# Substitutions in a minibinder against a bacterial CheW-like domain-containing protein

Target, a bacterial CheW-like domain-containing protein: MEENKILNKKIDKEQNTLRNQNILFQGIAFYLDDNIYTLDVMYIRSIITVKKIFRVPNTTEKVLGVLNLRGSILPVYSLKMILELDDPLKNQNVITDEEKFIIMVNKDKDVFGIMIDSIYKKIVATNENYREGNFLKQWAKNFIFGGVLLDEDKEILVINIENMLKYMISLK

Starting minibinder: DEELEKLKAKKPESKEEFIAYLEEVLSGYSPKALKMMREFVRFAFEFFDGKMTDEDRDFFIDSAYEFVKEVKEEEKQ

Co-folded model of the target and the binder:
């Protein structure tokens, strides 16, 4: 009964327009410091709380370390350091007891975590609120970004997951 | 731990040396824990492009051992 009611509400909402008109993608928006970022929810496997992370020597400061997730290794990256923001966690050999989150990203056969400060909300990108490209020339690190979403008075920077992956592979 | 200090004294340098020597120290650990230790070492060496200092080597050995201890403690639960 309750599952059918929830499903019907979801179906009605999606059928009314959003899925087939103007929608480009949906994302989970999140904070790094005072700024808001998002990436397409299709690449998000899950969001987990910070566990004990073991730093690996001879990595760049963009690699926070690895953690054991139910018998598998999950490499965890500092999204702040990837975006050339400062991340105090870069100096810790073992990371524990943080009030932060890890977004597990899954793209093709790559599975990894990125550390974020907090969740903002789910966001819907449309032709009316999303702008690709050129304005990002004013940011020195625009390779990773694919565009900007406007959510009322807030600008949300959209991460291009393929460009981020290319950059992360080059860290090796 | 005397086993770890003996390992550090051997001054492993290659991925294969680290895995072999750590497997000796961790011989009583489960096959799953040893597999995860090997994955930890392989991941670290994807970034390695030079000679390790003694300090980096000792840190790496300690980090790998602590990681495997975490895996072992999780297996008990």
């Amino acid at each position: 009964m309750e599952e059918n009611k929830i499903l019907n509400k979801k179906i009605d909402k999606e059928q009314n327009t959003l899925r087939n008109q103007n929608i480009l993608f949906q994302g989970i928006a999140f904070y790094l410091d005072d700024n808001i970022y998002t990436l397409d929810v299709m690449y998000i496997r899950s969001i987990i709380t910070v566990k004990k992370i073991f730093r690996v020597p001879n990595t760049t400061e963009k690699v926070l370390g690895v953690l054991n997730l139910r018998g598998s290794i999950l490499p965890v990256y500092s999204l702040k350091m990837i975006l050339e923001l400062d991340d105090p966690l870069k100096n810790q050999n073992v990371i524990t007891d943080e009030e932060k989150f890890i977004i597990m990203v899954n793209k093709d056969k790559d599975v990894f975590g990125i550390m974020i400060d907090s969740i903002y909300k789910k966001i819907v990108a449309t032709n009316e609120n999303y702008r690709e490209g050129n304005f990002l020339k004013q940011w020195a690190k625009n390779f990773i970004f694919g565009g900007v979403l406007l959510d009322e008075d807030k600008e949300i920077l959209v991460i291009n997951i393929e460009n981020m992956l290319k950059y992360m592979i080059s860290l090796k | 731990d005397e086993e770890l200090e003996k390992l550090k004294a051997k001054k492993p340098e290659s991925k294969e040396e680290f895995i072999a020597y750590l497997e000796e120290v961790l011989s009583g650990y489960s096959p799953k824990a040893l597999k995860m230790m090997r994955e930890f070492v392989r991941f670290a060496f994807e970034f390695f492009d030079g000679k390790m200092t003694d300090e980096d080597r000792d840190f790496f050995i300690d980090s790998a051992y602590e990681f495997v201890k975490e895996v072992k403690e999780e297996e008990k639960q």

All structures and binding effects here are computational predictions, not experimental measurements.

## F59E/F60L

In the F59E/F60L design, the binder's predicted hold on the target is much stronger. Both positions lie in binder helix 4. Phe59 packed against target Arg55, Pro57 and Asn93; Glu59 keeps the Pro57 contact and forms a salt bridge with Arg55. Leu60 covers Pro57, as Phe60 did. Smaller side chains may suit this partly polar loop, though neither substitution is tested alone. This design becomes the current lead.

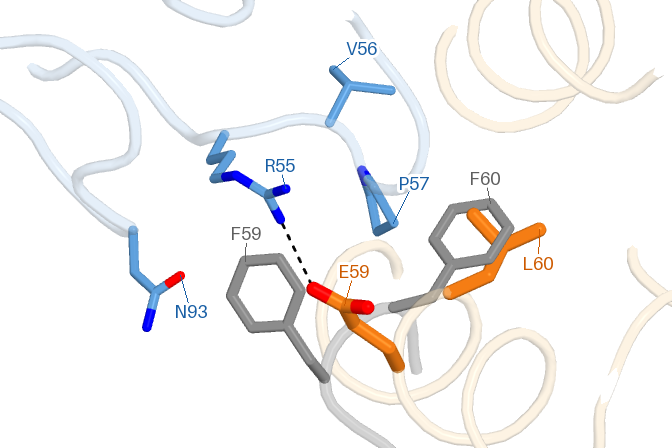
F59E/F60L near target Arg55, Pro57 and Asn93, with old side chains gray, new ones orange and target residues blue. Dashes in these pictures mark polar contacts in a single prediction; the discussion ignores those that don't recur across predictions.

## F40H/E74Q

With F40H/E74Q, binding is expected to fall far below that of the current lead. In helix 3, binder Phe40 rested on target Val56, Pro57 and Val66, while Glu74 in helix 4 hydrogen-bonded to target Asn68. No reliable binding arrangement emerges for the new design. A polar histidine may be a poor match for that hydrophobic patch, but Gln74 could also contribute.

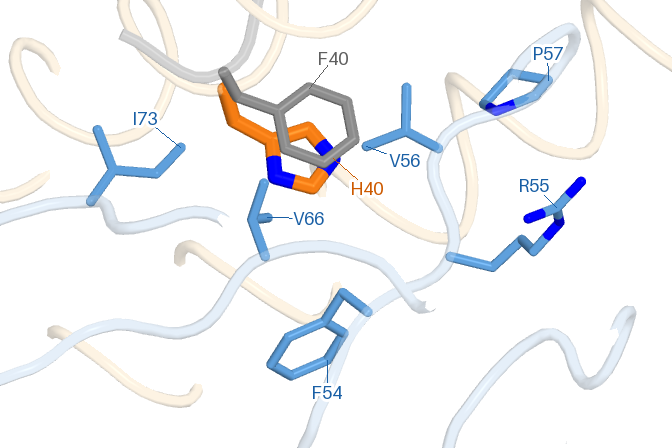
F40H beside target Val56, Pro57 and Val66.

## F43I/E66Y

Compared with the current lead, the binder carrying F43I/E66Y shows a large predicted loss of affinity. Binder Phe43, in helix 3, spanned target Val56, Val63, Val66, Ile73 and Pro75, whereas Ile43 reaches only Val66. In helix 4, Tyr66 merely grazes target Phe54, like the glutamate before it. The shorter isoleucine probably leaves a broad nonpolar surface underfilled.

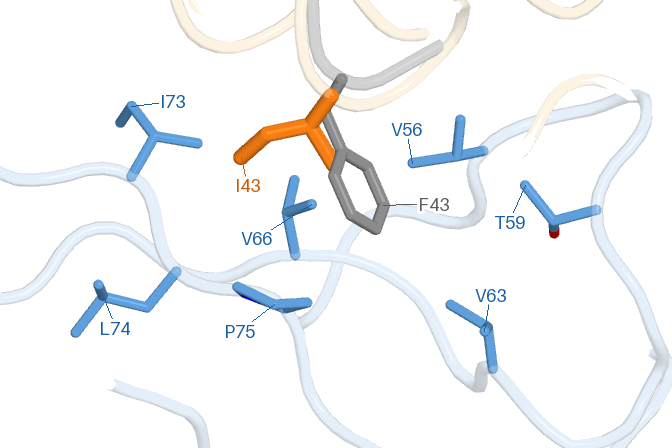
F43I among target Val56, Val63, Val66, Ile73 and Pro75.

## E39Y/F43L

Binding after E39Y/F43L is predicted to be sharply reduced. Binder Glu39, in helix 3, lay against target Ile73 and hydrogen-bonded to its backbone, a bond tyrosine may be unable to reproduce. The complex is too uncertain to assign new contacts. Still, this second replacement of Phe43 fits the idea that an aliphatic side chain cannot stand in for its ring.

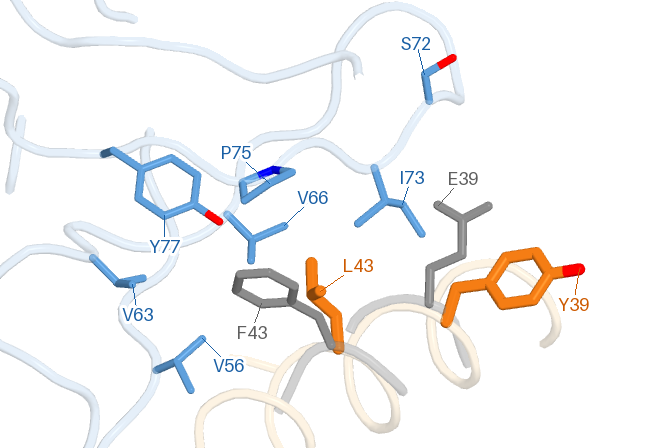
E39Y/F43L near target Val66, Ile73 and Pro75.

## S14T/E70D

For S14T/E70D, the prediction is binding about level with the current lead. Binder loop position 14 makes no lasting target contact as serine or threonine. In helix 4, Asp70 keeps Glu70's salt bridge to target Lys52 and its packing on Phe54, so the shorter acid appears adequate. Neither substitution is carried forward from this design.

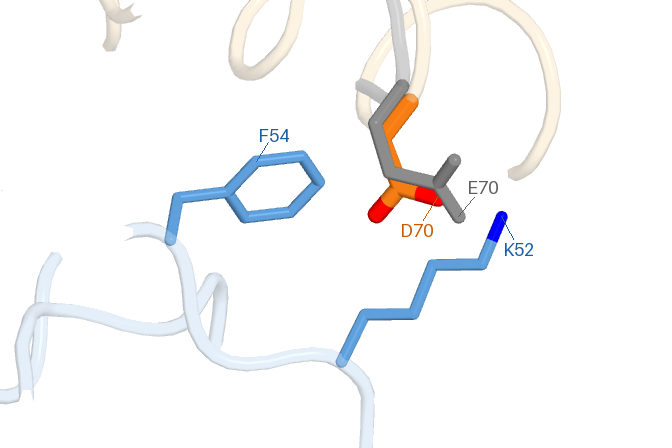
E70D beside target Lys52 and Phe54.

## F47Y/F48L

The F47Y/F48L design has a much weaker predicted hold on the target. Binder Phe47, at the end of helix 3, packed on target Thr59 and Val63. Tyr47 does too, adding contact with Lys172 and a hydrogen bond to Tyr77, but losing the backbone bond to Asn58. In the following loop, Leu48 touches target Asn58 as Phe48 did. These contacts do not readily explain so large a drop.

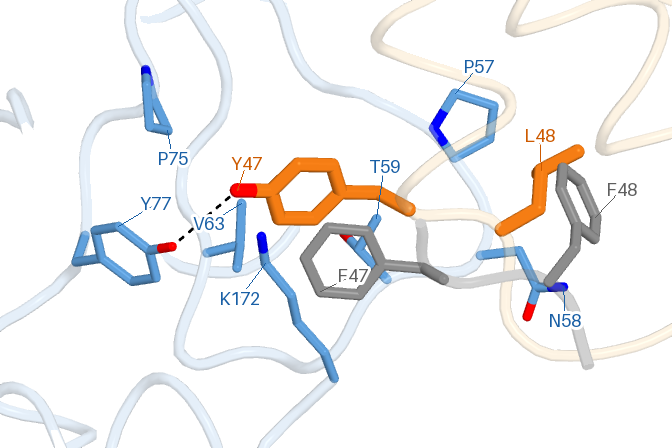
F47Y/F48L near target Asn58, Thr59, Val63 and Tyr77.

## F48N/S63N

With F48N/S63N, binding is expected to increase relative to the current lead. Binder Phe48 only packed against target Asn58, while Asn48 also hydrogen-bonds to it. In helix 4, Ser63 touched target Pro57; Asn63 instead hydrogen-bonds to the Arg55 backbone and to Asn93. Amides can both donate and accept hydrogen bonds, which plausibly suits these polar loops. The pair is kept in the new lead.

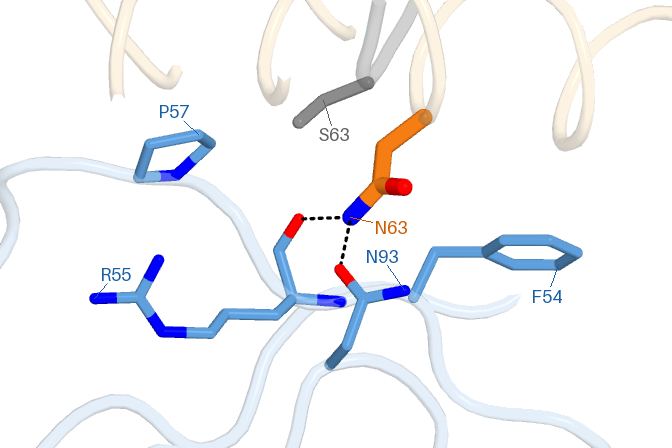
S63N with target Arg55, Pro57 and Asn93.

## D56S/L60W

Relative to the current lead, D56S/L60W brings a steep loss of computed affinity. Binder Asp56 and Leu60, in helix 4, both rested on target Pro57. Ser56 hydrogen-bonds to target Asn58 instead, and Trp60 packs on Pro57 while bonding to its backbone. Elsewhere, binder Met36 loses target Ile73 and binder Phe67 loses Val66. The bulky tryptophan may shift the binder, costing more in packing than the new bonds return.

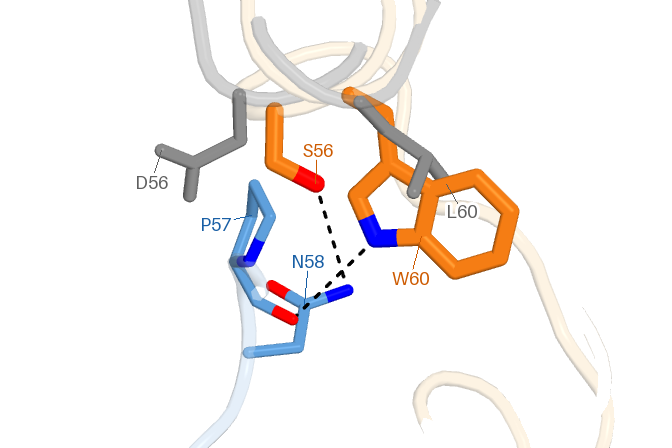
D56S/L60W beside target Pro57 and Asn58.

## E70D/K72I

Predicted binding after E70D/K72I is essentially unchanged. In helix 4, binder Asp70 leans on target Phe54 just as Glu70 does, and neither Lys72 nor Ile72 engages the target consistently. With the interface otherwise the same, a level result is unsurprising, and the current lead stays.

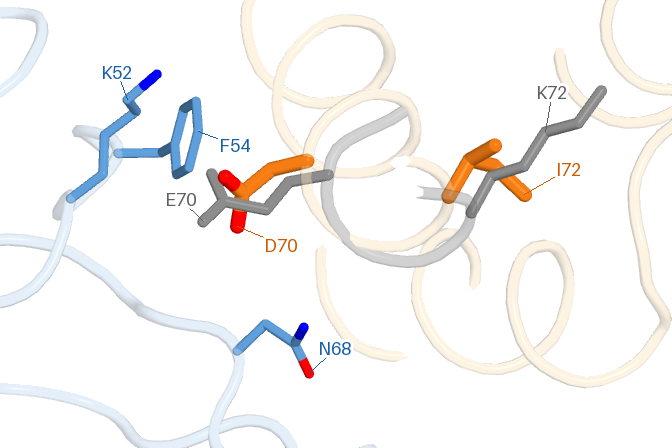
E70D/K72I with target Lys52, Phe54 and Asn68.

## E59D/E70R

For E59D/E70R, the computed verdict is much weaker binding than the current lead. Binder Asp59, shorter than glutamate, still touches target Pro57 but loses the salt bridge and packing with Arg55. Arg70 retains contact with target Phe54, yet places a positive charge next to Lys52. Repulsion is a plausible cause, although the two helix 4 changes cannot be separated here.

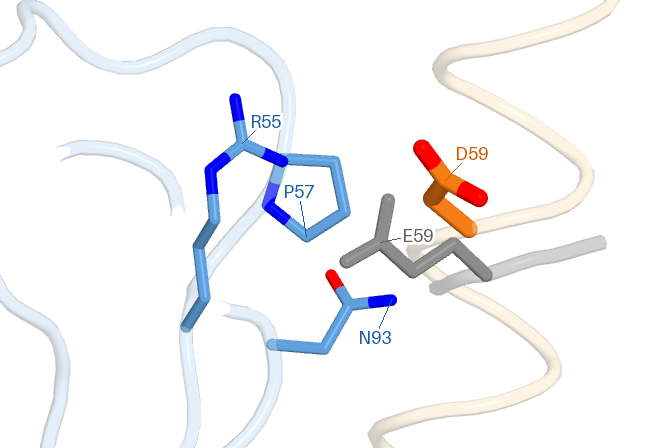
E59D near target Arg55, Pro57 and Asn93.

## K32Y/F67S

In the K32Y/F67S design, the modelled grip on the target is far weaker. Binder Phe67, in helix 4, covered target Phe54, Val66, Leu67, Asn68 and Ile73; Ser67 touches only Phe54. In helix 3, Tyr32 trades Lys32's contact with target Gly71 for a hydrogen bond to Asn68. That bond probably cannot make up for removing a large ring from the hydrophobic center.

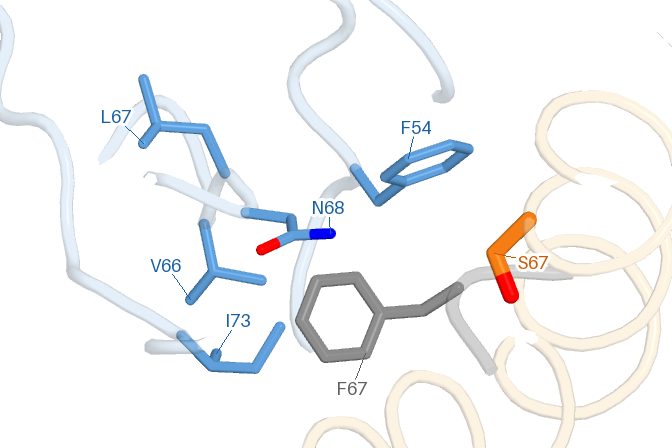
F67S with target Phe54, Val66, Leu67, Asn68 and Ile73.

## M36L/E39K

With M36L/E39K, binding is expected to drop well below that of the current lead. Binder Met36, in helix 3, lay along target Asn68, Gly71, Ser72 and Ile73, but the branched Leu36 keeps only Gly71 and Ile73. Lys39 packs on Ile73 as Glu39 did, with the opposite charge. Binder Phe40 and Phe43 also lose contacts, suggesting that the helix sits less snugly.

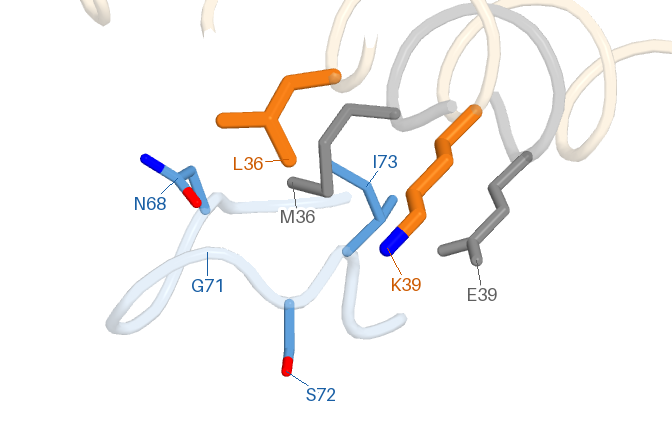
M36L/E39K beside target Asn68, Gly71, Ser72 and Ile73.

## K32N/E70D

Compared with the current lead, the binder carrying K32N/E70D shows a predicted gain in affinity. Binder Asn32 only brushes target Gly71, where Lys32 packed, and Asp70 stays on target Phe54. Farther away, binder Asn48 gains a backbone hydrogen bond to target Asn58. The earlier level results with E70D hint at a role for Asn32, but the local contacts offer no clear explanation. Both substitutions enter the lead.

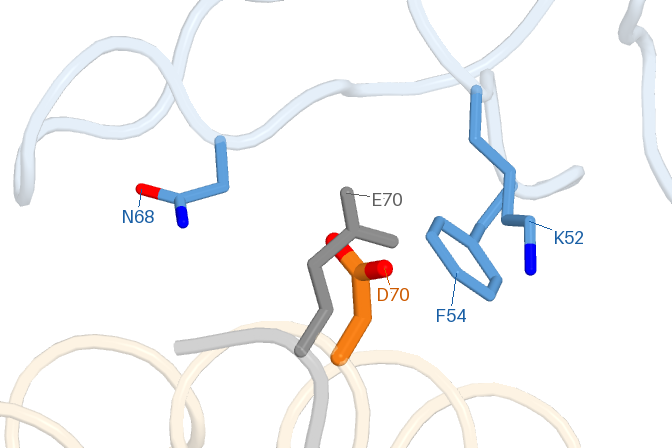
E70D near target Lys52, Phe54 and Asn68.

## K35E/E59N

Binding after K35E/E59N is predicted to stay about the same. Position 35, in binder helix 3, has no persistent target contact before or after. Binder Asn59 keeps target Pro57 but gives up Glu59's interactions with Arg55. The salt bridge therefore seems dispensable, which makes repulsion from Arg70 a likelier explanation for the E59D/E70R result. The current lead is retained.

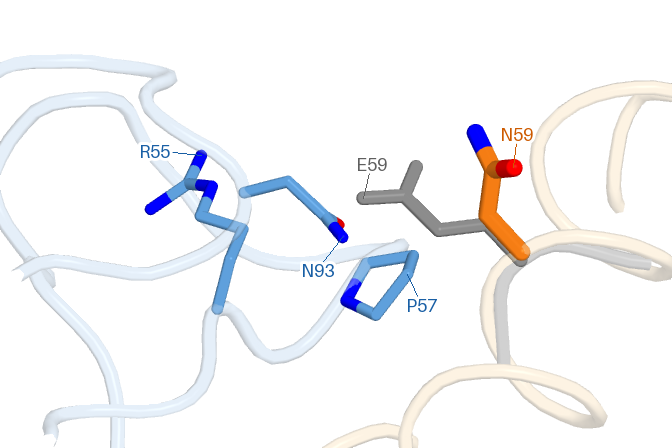
E59N with target Arg55, Pro57 and Asn93.

## L60R/D70H

For L60R/D70H, the prediction is greatly weakened binding. In the current lead, binder Leu60 packs on target Pro57 and Asp70 on Phe54. The new design has no dependable bound structure, so its contacts are unknown. Arg60 would replace a compact hydrophobe with a long, charged chain, and His70 would remove an acid near target Lys52; either might be costly.

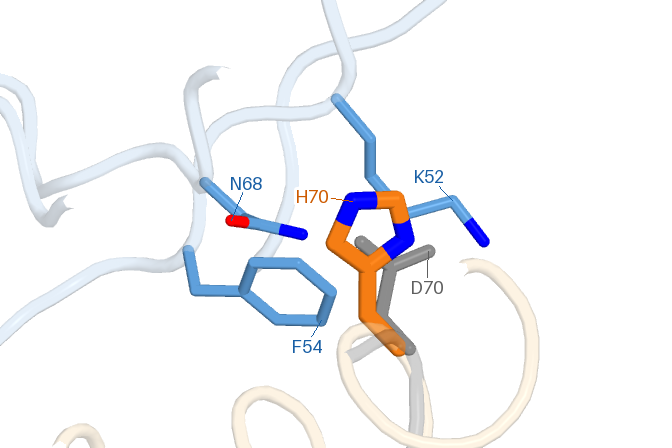
D70H, with the variant laid onto the earlier design's pose, near target Lys52, Phe54 and Asn68.

## E39A/F67M

The E39A/F67M design has a weaker predicted hold on the target. Binder Ala39 scarcely reaches target Ile73, which Glu39 packed against. Met67 keeps target Phe54 and Ile73 but loses Phe67's contacts with Val66, Leu67 and Asn68. The decline is milder than for the design containing Ser67, consistent with methionine filling part of the ring's space, although the partner substitutions differ.

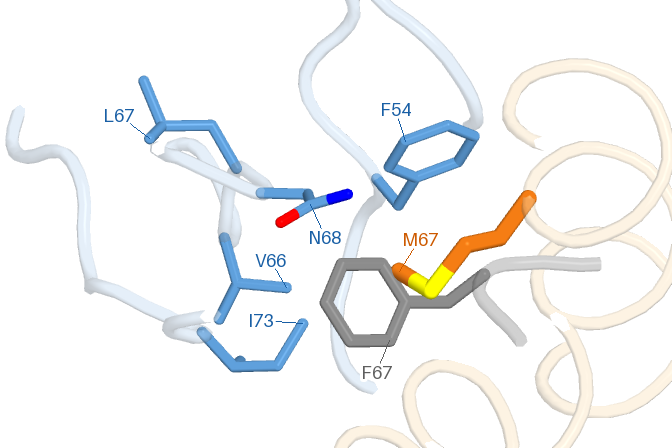
F67M with target Phe54, Val66, Leu67, Asn68 and Ile73.

## A44L/F47Y

With A44L/F47Y, binding is expected to decrease greatly. In helix 3, binder Ala44 made a backbone hydrogen bond to target Asn58; Leu44 packs on Val56 instead. Tyr47 again hydrogen-bonds to target Tyr77, but lacks Phe47's contacts with Thr60 and Leu171. Binder Asn48 loses its backbone bond to Asn58, and Met52 its packing there. The added bulk may push the binder away from this loop.

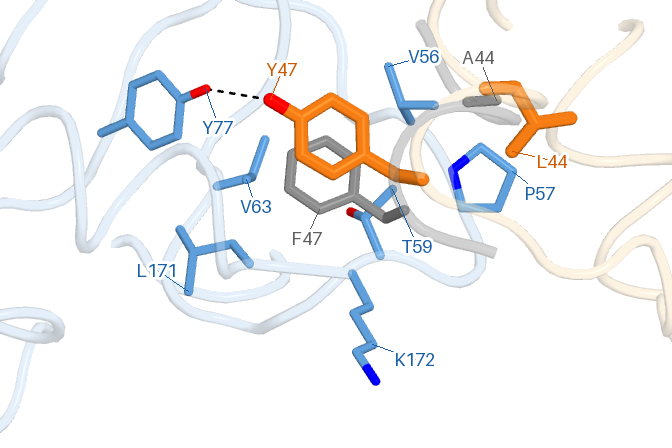
A44L/F47Y near target Val56, Thr59, Tyr77 and Leu171.

## N48Q/N63D

Against the current lead, N48Q/N63D shows a large loss of predicted affinity. Binder Gln48, slightly longer than asparagine, hardly meets target Asn58 and loses the hydrogen bonds to it. Binder Asp63 touches target Pro57 but no longer bonds to the Arg55 backbone or Asn93. Aspartate's side chain cannot donate a hydrogen bond, so both length and donor ability may matter at these sites.

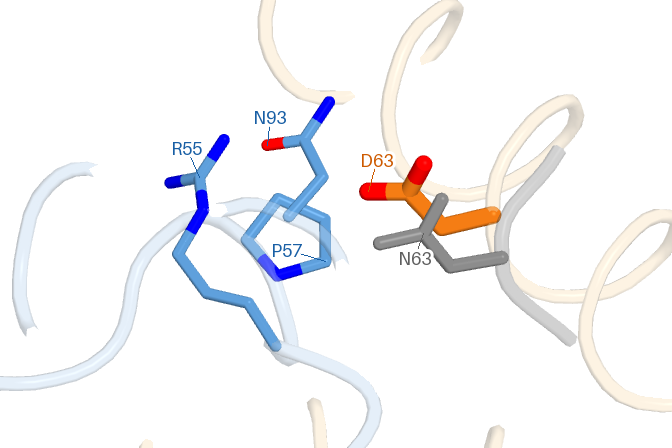
N63D beside target Arg55, Pro57 and Asn93.

## The final design and what this target favors

The best design overall is the lead reached with K32N/E70D. It carries K32N/F48N/F59E/F60L/S63N/E70D, has a confidently modelled interface, and is predicted to bind far better than the starting binder.

Final sequence: DEELEKLKAKKPESKEEFIAYLEEVLSGYSPNALKMMREFVRFAFEFNDGKMTDEDRDELIDNAYEFVKDVKEEEKQ

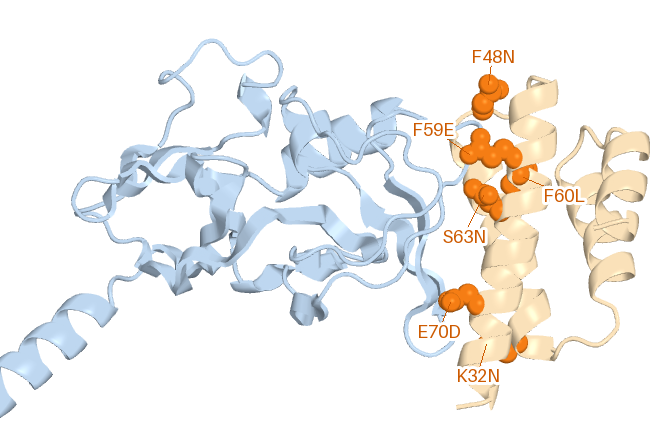
The final complex, with the target pale blue, the binder pale orange and side chains that differ from the start as orange spheres.

The predictions favor a hydrophobic center built from binder Phe40, Phe43, Phe47 and Phe67, covering target Phe54, Val56, Val63, Val66, Ile73 and Pro75. Every design that replaces one of these rings is predicted to bind less well, though each also carries a second substitution. Beside them, flexible Met36 follows the target from Asn68 to Ile73, Glu39 rests on Ile73, and small Ala44 appears to let the backbone approach Asn58.

Around that center, they favor polar side chains of the right reach: binder Asn48 for target Asn58, and binder Asn63 for the target's Arg55 backbone and Asn93. Binder Leu60 suits target Pro57, position 59 accepts glutamate or asparagine, and position 70 accepts either acid. Binder Glu46 pairs with target Lys172 and Glu74 with Asn68, although their individual worth is untested.

The predictions argue against shrinking the central rings, adding a hydroxyl at binder position 47, enlarging positions 44 or 60, and placing positive charge near target Lys52. A new hydrogen bond is no guarantee of improvement, particularly when it comes at the expense of existing packing.